The starting design is a helical minibinder of 74 residues that lays its second and third helices against a sigma-70 family RNA polymerase sigma factor from Bacillaceae, possibly just one domain of it. All structures here, and all gains, losses and neutral effects, are computed rather than measured.

Target sequence: MKGLNKYEQAYKLETEGGVTRFLEDVTKLQEARFYAADLAISDLLIDFDIAMKRALTERQRQVIQLSYFKDMKQSAVAEALGLTQQTVQEHRKKAIKNIAAYHAEEIVKVGDDE

Starting binder: MDFIEEELEKIIEILEELGSEEAKKYKKFAEKVLEFYRESKEDGMTEDQRKQFEQRLIFLSEAVEKILKKKAAQ

Backbone model:
């Protein structure tokens, strides 16, 4: 089986730092896919969307969507969701950890099955 | 099965019949798009997810068209 594409290797999504870097870049990746018609970027983006569906609670997903996909400040996210900034921060931290854990588990499954 | 699901299934079938390495890569991508769509019937989509999903459908349709045109020109 083929390993991770170059974008997946570059972001190291099995780590919290990698997930954070990806999220900080996500809107640029979405734009680059449109112009490049790049299957590797398209695979990266759909895999991340699936991870968010499977690894996050609805509230965690909302926080990630507003914080990174809508590029909203923490205070604005808190206001939009009726939460405190502290609660938004906790949801965001847990979301990043959960996404990284999801990808780490997927790597183990692929290695074991091969 | 609704229209979008049916179109994705048709795309996947076309790519499987083609069987080239390129077609196999696009088939895997299409299967992920279909999986995302099916799960989204349960969970819904955010506005951003729907916009991205629409762009992925267009991307797939254009990719399949290009692969088929290349095959026909041979």
């Amino acid at each position: 089986m083929k390993g991770l594409n170059k974008y997946e290797q570059a972001y190291k999504l099995e780590t919290e730092g990698g997930v954070t870097r990806f999220l900080e870049d996500v809107t640029k990746l979405q734009e680059a896919r449109f112009y490049a018609a790049d299957l590797a970027i398209s695979d990266l983006l759909i895999d991340f969307d699936i991870a968010m569906k499977r690894a996050l609670t609805e509230r965690q997903r909302q926080v990630i969507q507003l914080s990174y996909f809508k590029d909203m400040k923490q205070s604005a996210v808190a206001e939009a969701l009726g939460l405190t900034q502290q609660t938004v921060q906790e949801h965001r931290k847990k979301a990043i950890k959960n996404i990284a854990a999801y990808h780490a588990e997927e790597i183990v499954k692929v290695g074991d099955d091969e | 099965m609704d229209f979008i699901e049916e179109e994705l299934e048709k795309i996947i079938e076309i790519l499987e019949e083609l069987g080239s390495e390129e077609a196999k890569k696009y088939k895997k991508f299409a299967e992920k798009v279909l999986e995302f769509y099916r799960e989204s019937k349960e969970d819904g989509m955010t506005e951003d997810q729907r916009k991205q999903f629409e762009q992925r459908l267009i991307f797939l349709s254009e990719a399949v068209e290009k692969i088929l045109k290349k095959k026909a020109a041979q």

On binder helix 2, Tyr26, Phe29 and Phe36 cover a target surface built around Leu39, Ile46 and Ile50. Alongside them, binder Lys32 pairs with target Asp43 and Asp47, while binder Glu35, Glu39 and Asp43 face target Lys53 and Arg54. From helix 3, Phe59 rests on target Ala37, Leu39 and Ser42, Arg56 pairs with target Asp49, and Gln52 and Gln55 hydrogen bond to target Arg33. Each mutant is compared with its parent, the best design up to that point.

The first mutant changes binder phenylalanine 29 to tyrosine, where the ring lies against target Leu39, Ser42, Asp43 and Ile46. Predicted affinity rises sharply, and this becomes the parent. Tyr29 keeps the same neighbors, while binder Lys32 gains target Ile50 and binder Phe59 gains target Asp38. Some polar links to target Lys53 and Arg54 drop out. A hydroxyl plausibly suits this partly polar patch, although no new hydrogen bond appears to explain so large a gain.

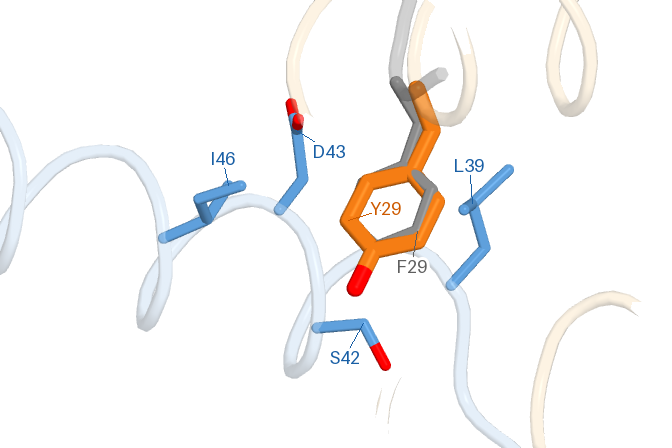
Phenylalanine 29 to tyrosine, with the old side chain gray, the new one orange, and target Leu39, Ser42, Asp43 and Ile46 blue. These views use one predicted model apiece and draw its polar contacts as dashes; the text counts only contacts that most of the models share.

Changing binder glutamine 55 to aspartate replaces a hydrogen bond partner of target Arg33. The replacement is predicted to be neutral and is not kept. Despite its complementary charge, Asp55 finds no lasting contact, perhaps because it is too short. The original hydrogen bond seems dispensable.

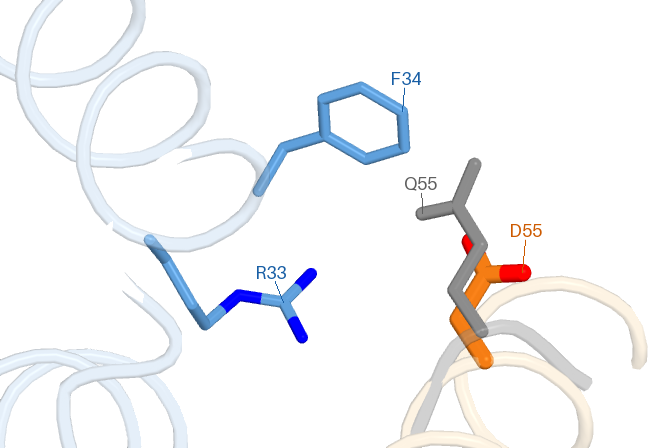
Glutamine 55 to aspartate, shown with target Arg33 and Phe34.

Next comes binder glutamate 39 to leucine, at a side chain that only grazes target Lys53 and Arg54 in this parent. Predicted affinity holds about level, so the parent stays. Leu39 settles against both residues, presumably along their aliphatic stems. Binder Glu35 and Asp43 gain salt bridges to target Arg54 and Arg61, while binder Phe59 leaves target Asp38. Added contacts need not bring a net benefit.

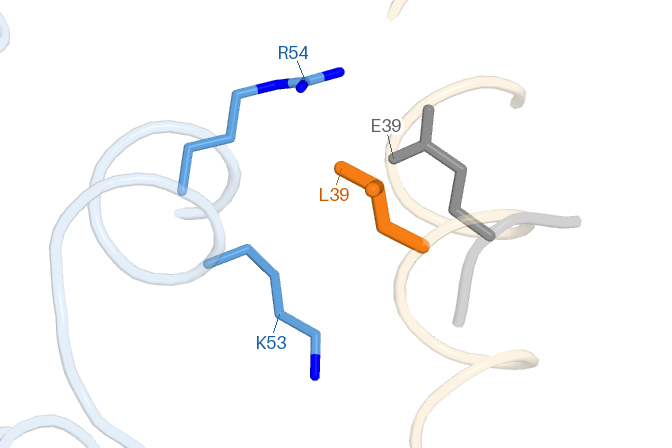
Glutamate 39 to leucine, beside target Lys53 and Arg54.

On binder helix 3, aspartate 48 to glutamate lengthens a residue that in the parent forms a salt bridge with Lys70 in a target loop. The calculation has no real preference, and Asp48 remains. Glu48 preserves the bridge and also leans on the lysine, suggesting that either acid can reach this flexible partner.

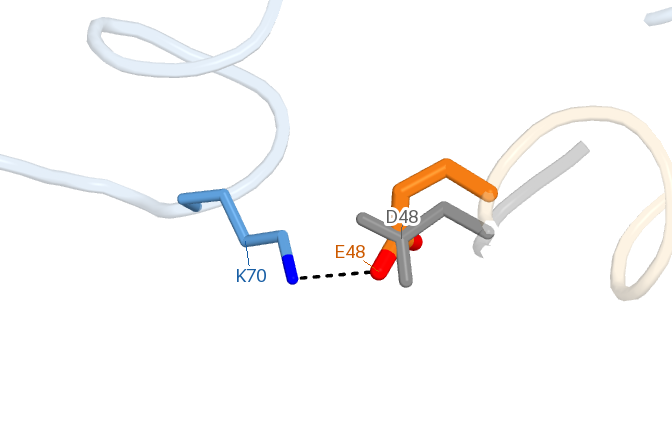
Aspartate 48 to glutamate, with target Lys70.

Binder lysine 25 to glutamate reverses the charge of a helix 2 residue that just brushes target Leu39. This mutant is strongly disfavored by the calculation. It cannot be placed reliably on the target, so there are no new contacts to read. Repulsion from the acidic residues near target Leu39 is one possibility.

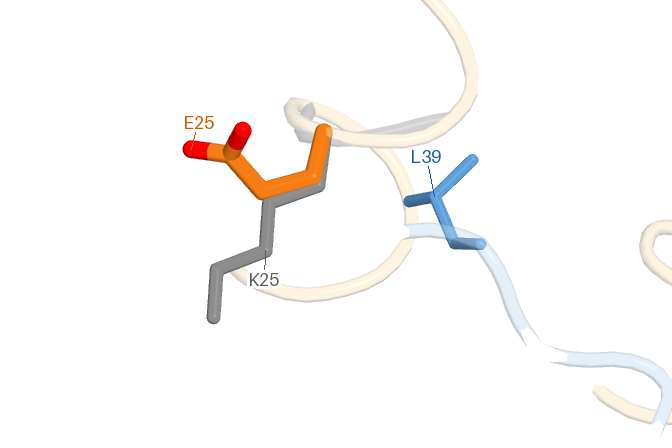
Lysine 25 to glutamate, overlaid on the parent's pose near target Leu39.

With binder tyrosine 29 to arginine, a flexible cation replaces the ring covering target Leu39, Ser42, Asp43 and Ile46. Predicted affinity falls steeply. No dependable binding arrangement emerges, and the nearby target acids apparently cannot compensate for the loss of aromatic packing.

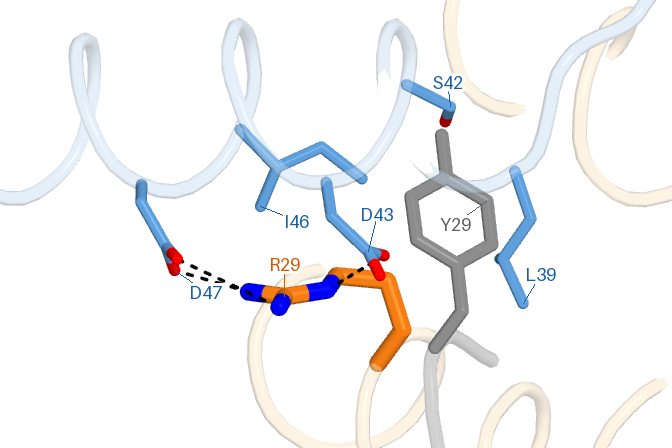
Tyrosine 29 to arginine, among target Leu39, Ser42, Asp43, Ile46 and Asp47.

Binder valine 33 to tryptophan enlarges a small helix 2 side chain that touches target Ile46. The modelled interaction gets much weaker. Trp33 still meets Ile46, but binder Lys32 loses its contact with that residue, and binder Phe59 loses target Asp38. The indole probably crowds a spot that valine already fills.

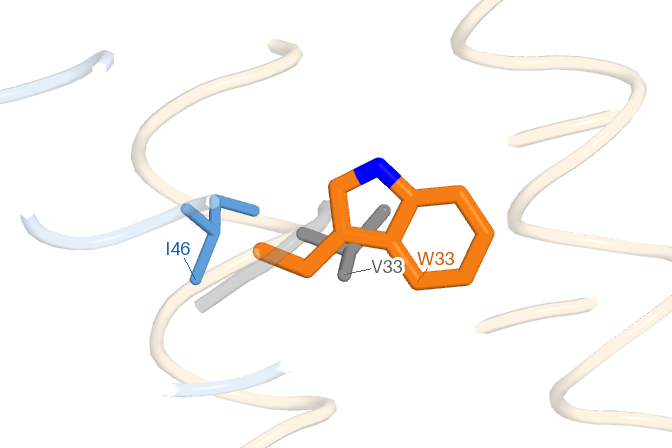
Valine 33 to tryptophan, next to target Ile46.

Another mutant takes binder tyrosine 29 to leucine, putting an aliphatic group where the ring meets target Leu39, Ser42, Asp43 and Ile46. It is far inferior by the score. Leu29 reaches only target Leu39, which gains binder Lys25 as a neighbor but loses binder Phe59. Taken with the phenylalanine and arginine results, this suggests that the site needs the breadth of a ring, preferably with a polar tip.

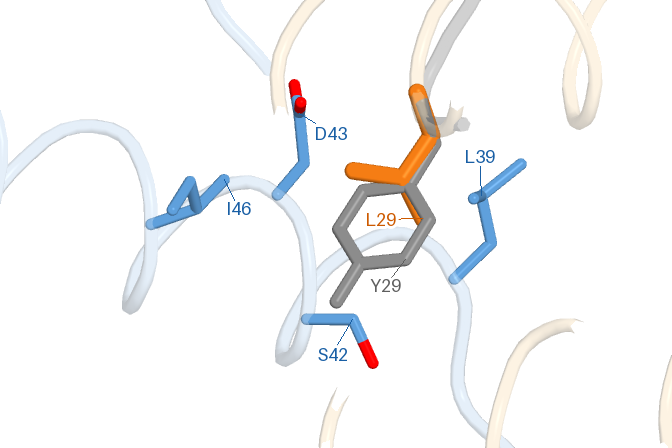
Tyrosine 29 to leucine, with target Leu39, Ser42, Asp43 and Ile46.

Binder glutamate 62 to asparagine removes a charge from a helix 3 position with no persistent target contact. The modelled interaction gets stronger, and the parent now carries both Tyr29 and Asn62. Asn62 does not engage the target either, but binder Phe59, a turn away, picks up target Phe34. Less negative charge near an acidic surface may help, though the contacts give no direct explanation.

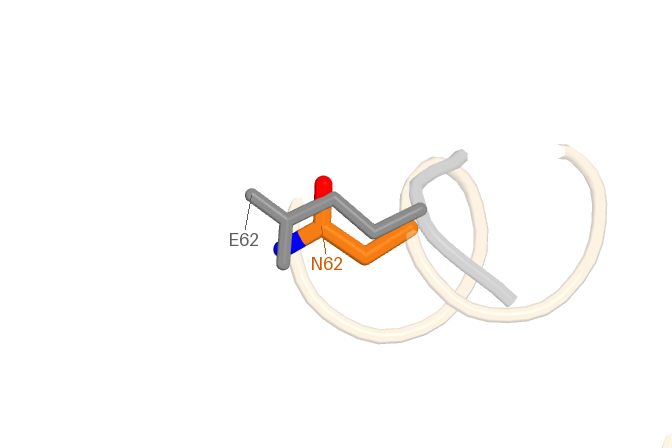
Glutamate 62 to asparagine, with no target residue close enough to draw.

Farther along that helix, binder lysine 70 to glutamate flips a charge that has no regular partner on the target. The predicted effect is neutral, and the lysine is retained. Glu70 also stays clear of the target, so charge here probably matters little.

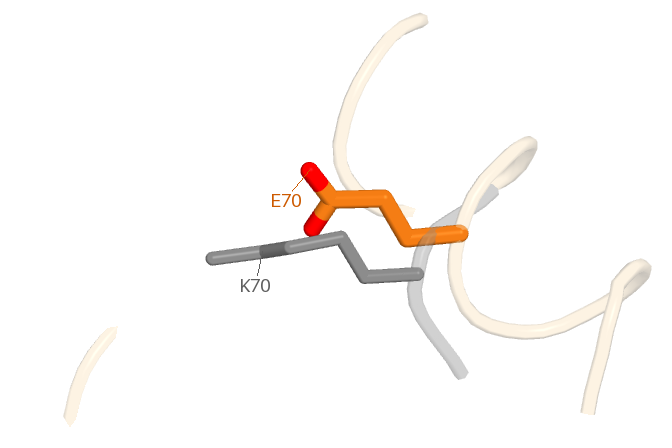
Binder lysine 70 to glutamate, with no target residue in drawing range.

Binder phenylalanine 36 to leucine trims the helix 2 residue seated on target Ile46, Asp49, Ile50 and Lys53. Predicted affinity falls. Leu36 touches the same residues, and binder Glu35 gains a salt bridge to target Arg54, but binder Phe59 slips off target Phe34 and Asp38. The smaller side chain may fill the site less well and shift how helix 3 sits.

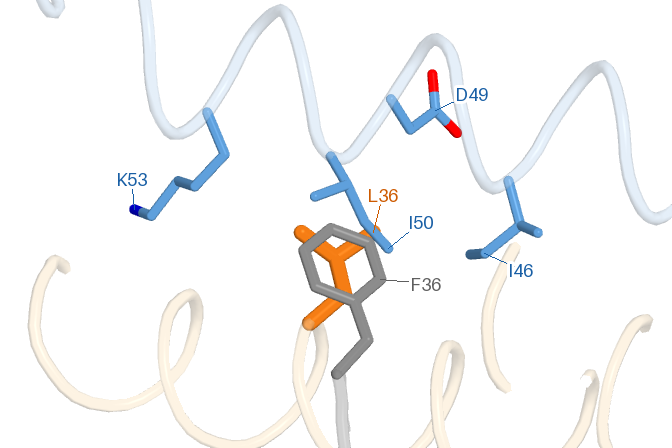
Phenylalanine 36 to leucine, against target Ile46, Asp49, Ile50 and Lys53.

At the same position, phenylalanine 36 to serine puts a small polar group in place of the ring on target Ile46, Asp49, Ile50 and Lys53. This is predicted to be highly deleterious. The complex has no trustworthy geometry. The order of phenylalanine, then leucine, then serine fits a need for ample nonpolar surface.

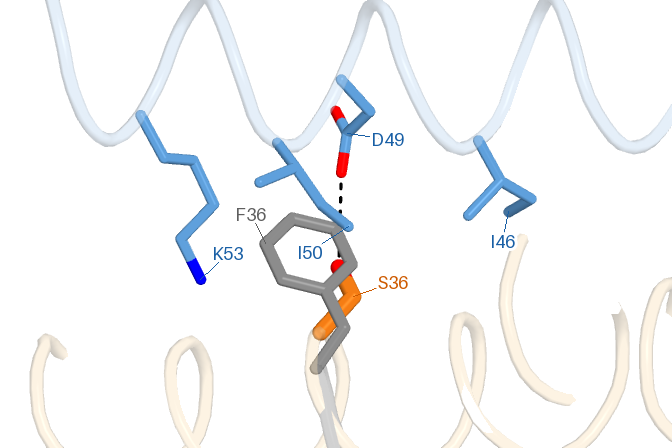
Phenylalanine 36 to serine, with target Ile46, Asp49, Ile50 and Lys53.

Binder tyrosine 26 to leucine exchanges another helix 2 ring, one that rests on target Leu39. The modelled interaction is essentially unchanged, and Tyr26 stays. Leu26 makes the same contact, so an ordinary hydrophobic side chain appears sufficient here.

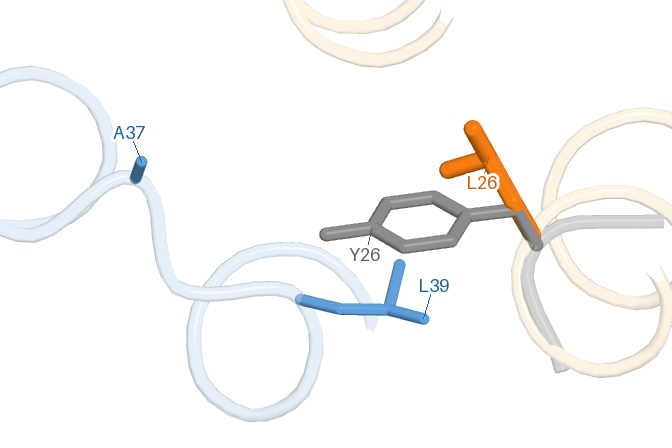
Tyrosine 26 to leucine, near target Ala37 and Leu39.

Binder lysine 25 to phenylalanine places a ring where the lysine skims target Leu39. The calculation heavily disfavors it. As with glutamate, the binder's placement is uncertain. Acid repulsion cannot account for both results, so the lysine itself may contribute, through long-range attraction or the behavior of its helix. Its slight contact does not explain this sensitivity.

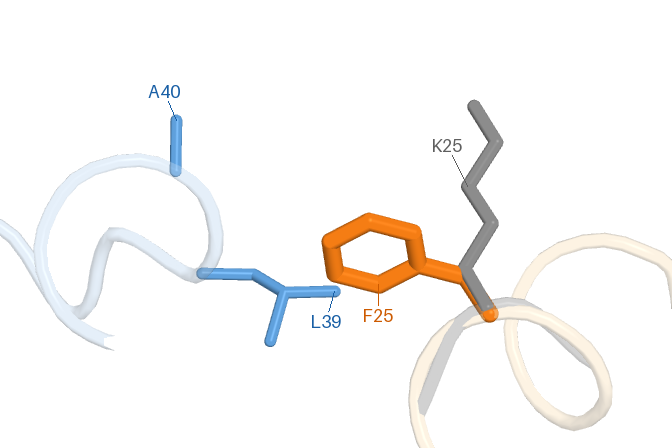
Lysine 25 to phenylalanine, overlaid on the parent's pose with target Leu39 and Ala40.

In the current parent, binder Gln55 hydrogen bonds to target Arg33 and lies against target Phe34. Changing glutamine 55 to arginine makes the modelled interaction much weaker. Arg55 sits close to target Arg33, binder Tyr29 loses target Asp43, and binder Phe59 loses target Ala37 and Asp38. Since aspartate gives up the hydrogen bond at no evident cost, repulsion or bulk is the likelier cause.

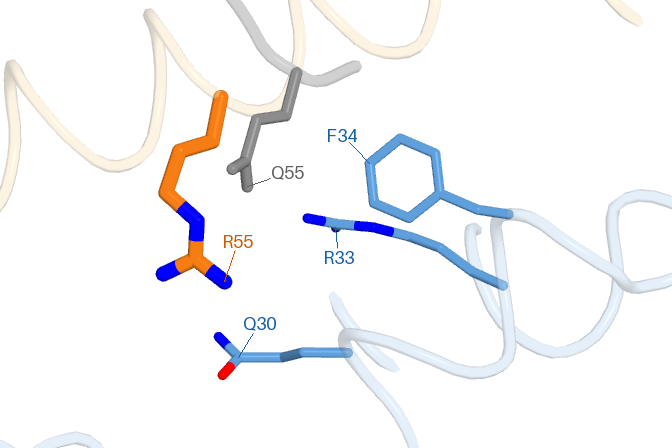
Glutamine 55 to arginine, with target Gln30, Arg33 and Phe34.

Binder glutamate 39 to asparagine shortens and neutralizes a side chain that now forms a salt bridge with target Arg54. There is a large fall in predicted affinity, and no reliable docking results. The lost charge is probably not the whole story, because leucine is tolerated in the earlier parent. Asparagine favors helices less than either residue and offers little packing surface in return.

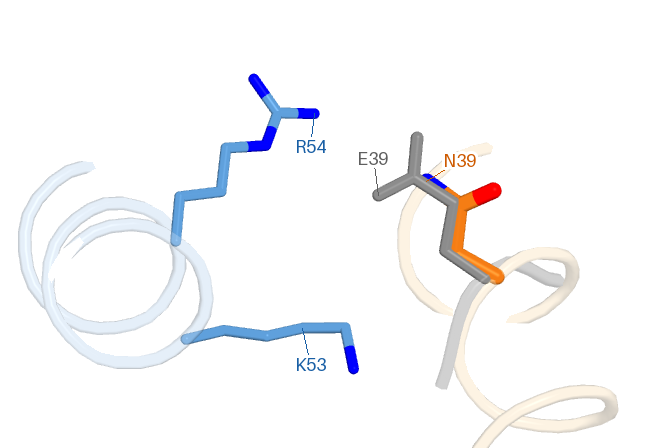
Glutamate 39 to asparagine, overlaid on the parent's pose beside target Lys53 and Arg54.

Binder arginine 56 to isoleucine replaces a residue that lies on target Ile46 and pairs with Asp49, but also sits near the target's positive Arg33. The mutant is inferior by the score. Ile56 makes only glancing contact with target Arg33 and Ile46, and binder Phe59 loses target Phe34. The salt bridge and packing seem to outweigh any relief from repulsion.

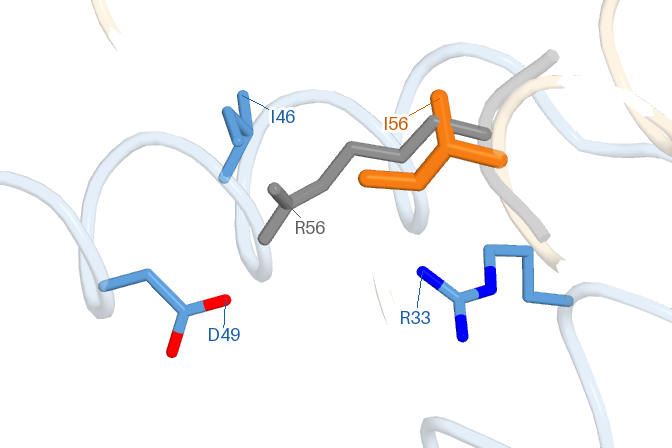
Arginine 56 to isoleucine, with target Arg33, Ile46 and Asp49.

The best design overall carries phenylalanine 29 to tyrosine and glutamate 62 to asparagine. It is far superior to the start by the score, and its interface is predicted with confidence.

Final binder: MDFIEEELEKIIEILEELGSEEAKKYKKYAEKVLEFYRESKEDGMTEDQRKQFEQRLIFLSNAVEKILKKKAAQ

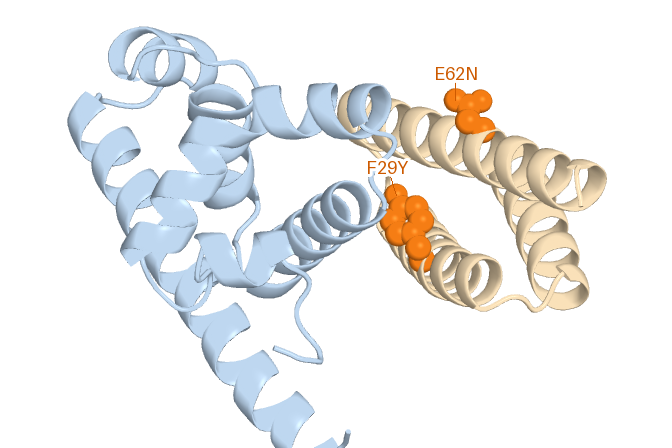
The whole final complex, with the target pale blue, the binder pale orange, and binder Tyr29 and Asn62 as orange spheres.

For this target, the predictions favor a binder that covers the Leu39, Ile46 and Ile50 surface with well-fitted nonpolar side chains. On the binder, that means tyrosine at 29, phenylalanine at 36 and a compact valine at 33, with either tyrosine or leucine at 26. Binder Phe59 extends the patch toward target Phe34 and Asp38, although its role is inferred from contacts alone.

Around that core, the modelled interface pairs binder Lys32 and Arg56 with target Asp43, Asp47 and Asp49, and binder acids at 39, 43 and 48 with target Arg54, Lys53 and Lys70. The calculation also prefers lysine at binder position 25 and asparagine over glutamate at 62, despite little or no direct contact. The binder changes it argues against are removing the ring at 29 or 36, crowding 33, shortening 39 to asparagine, trading Arg56 for isoleucine, and putting an arginine at 55 beside target Arg33.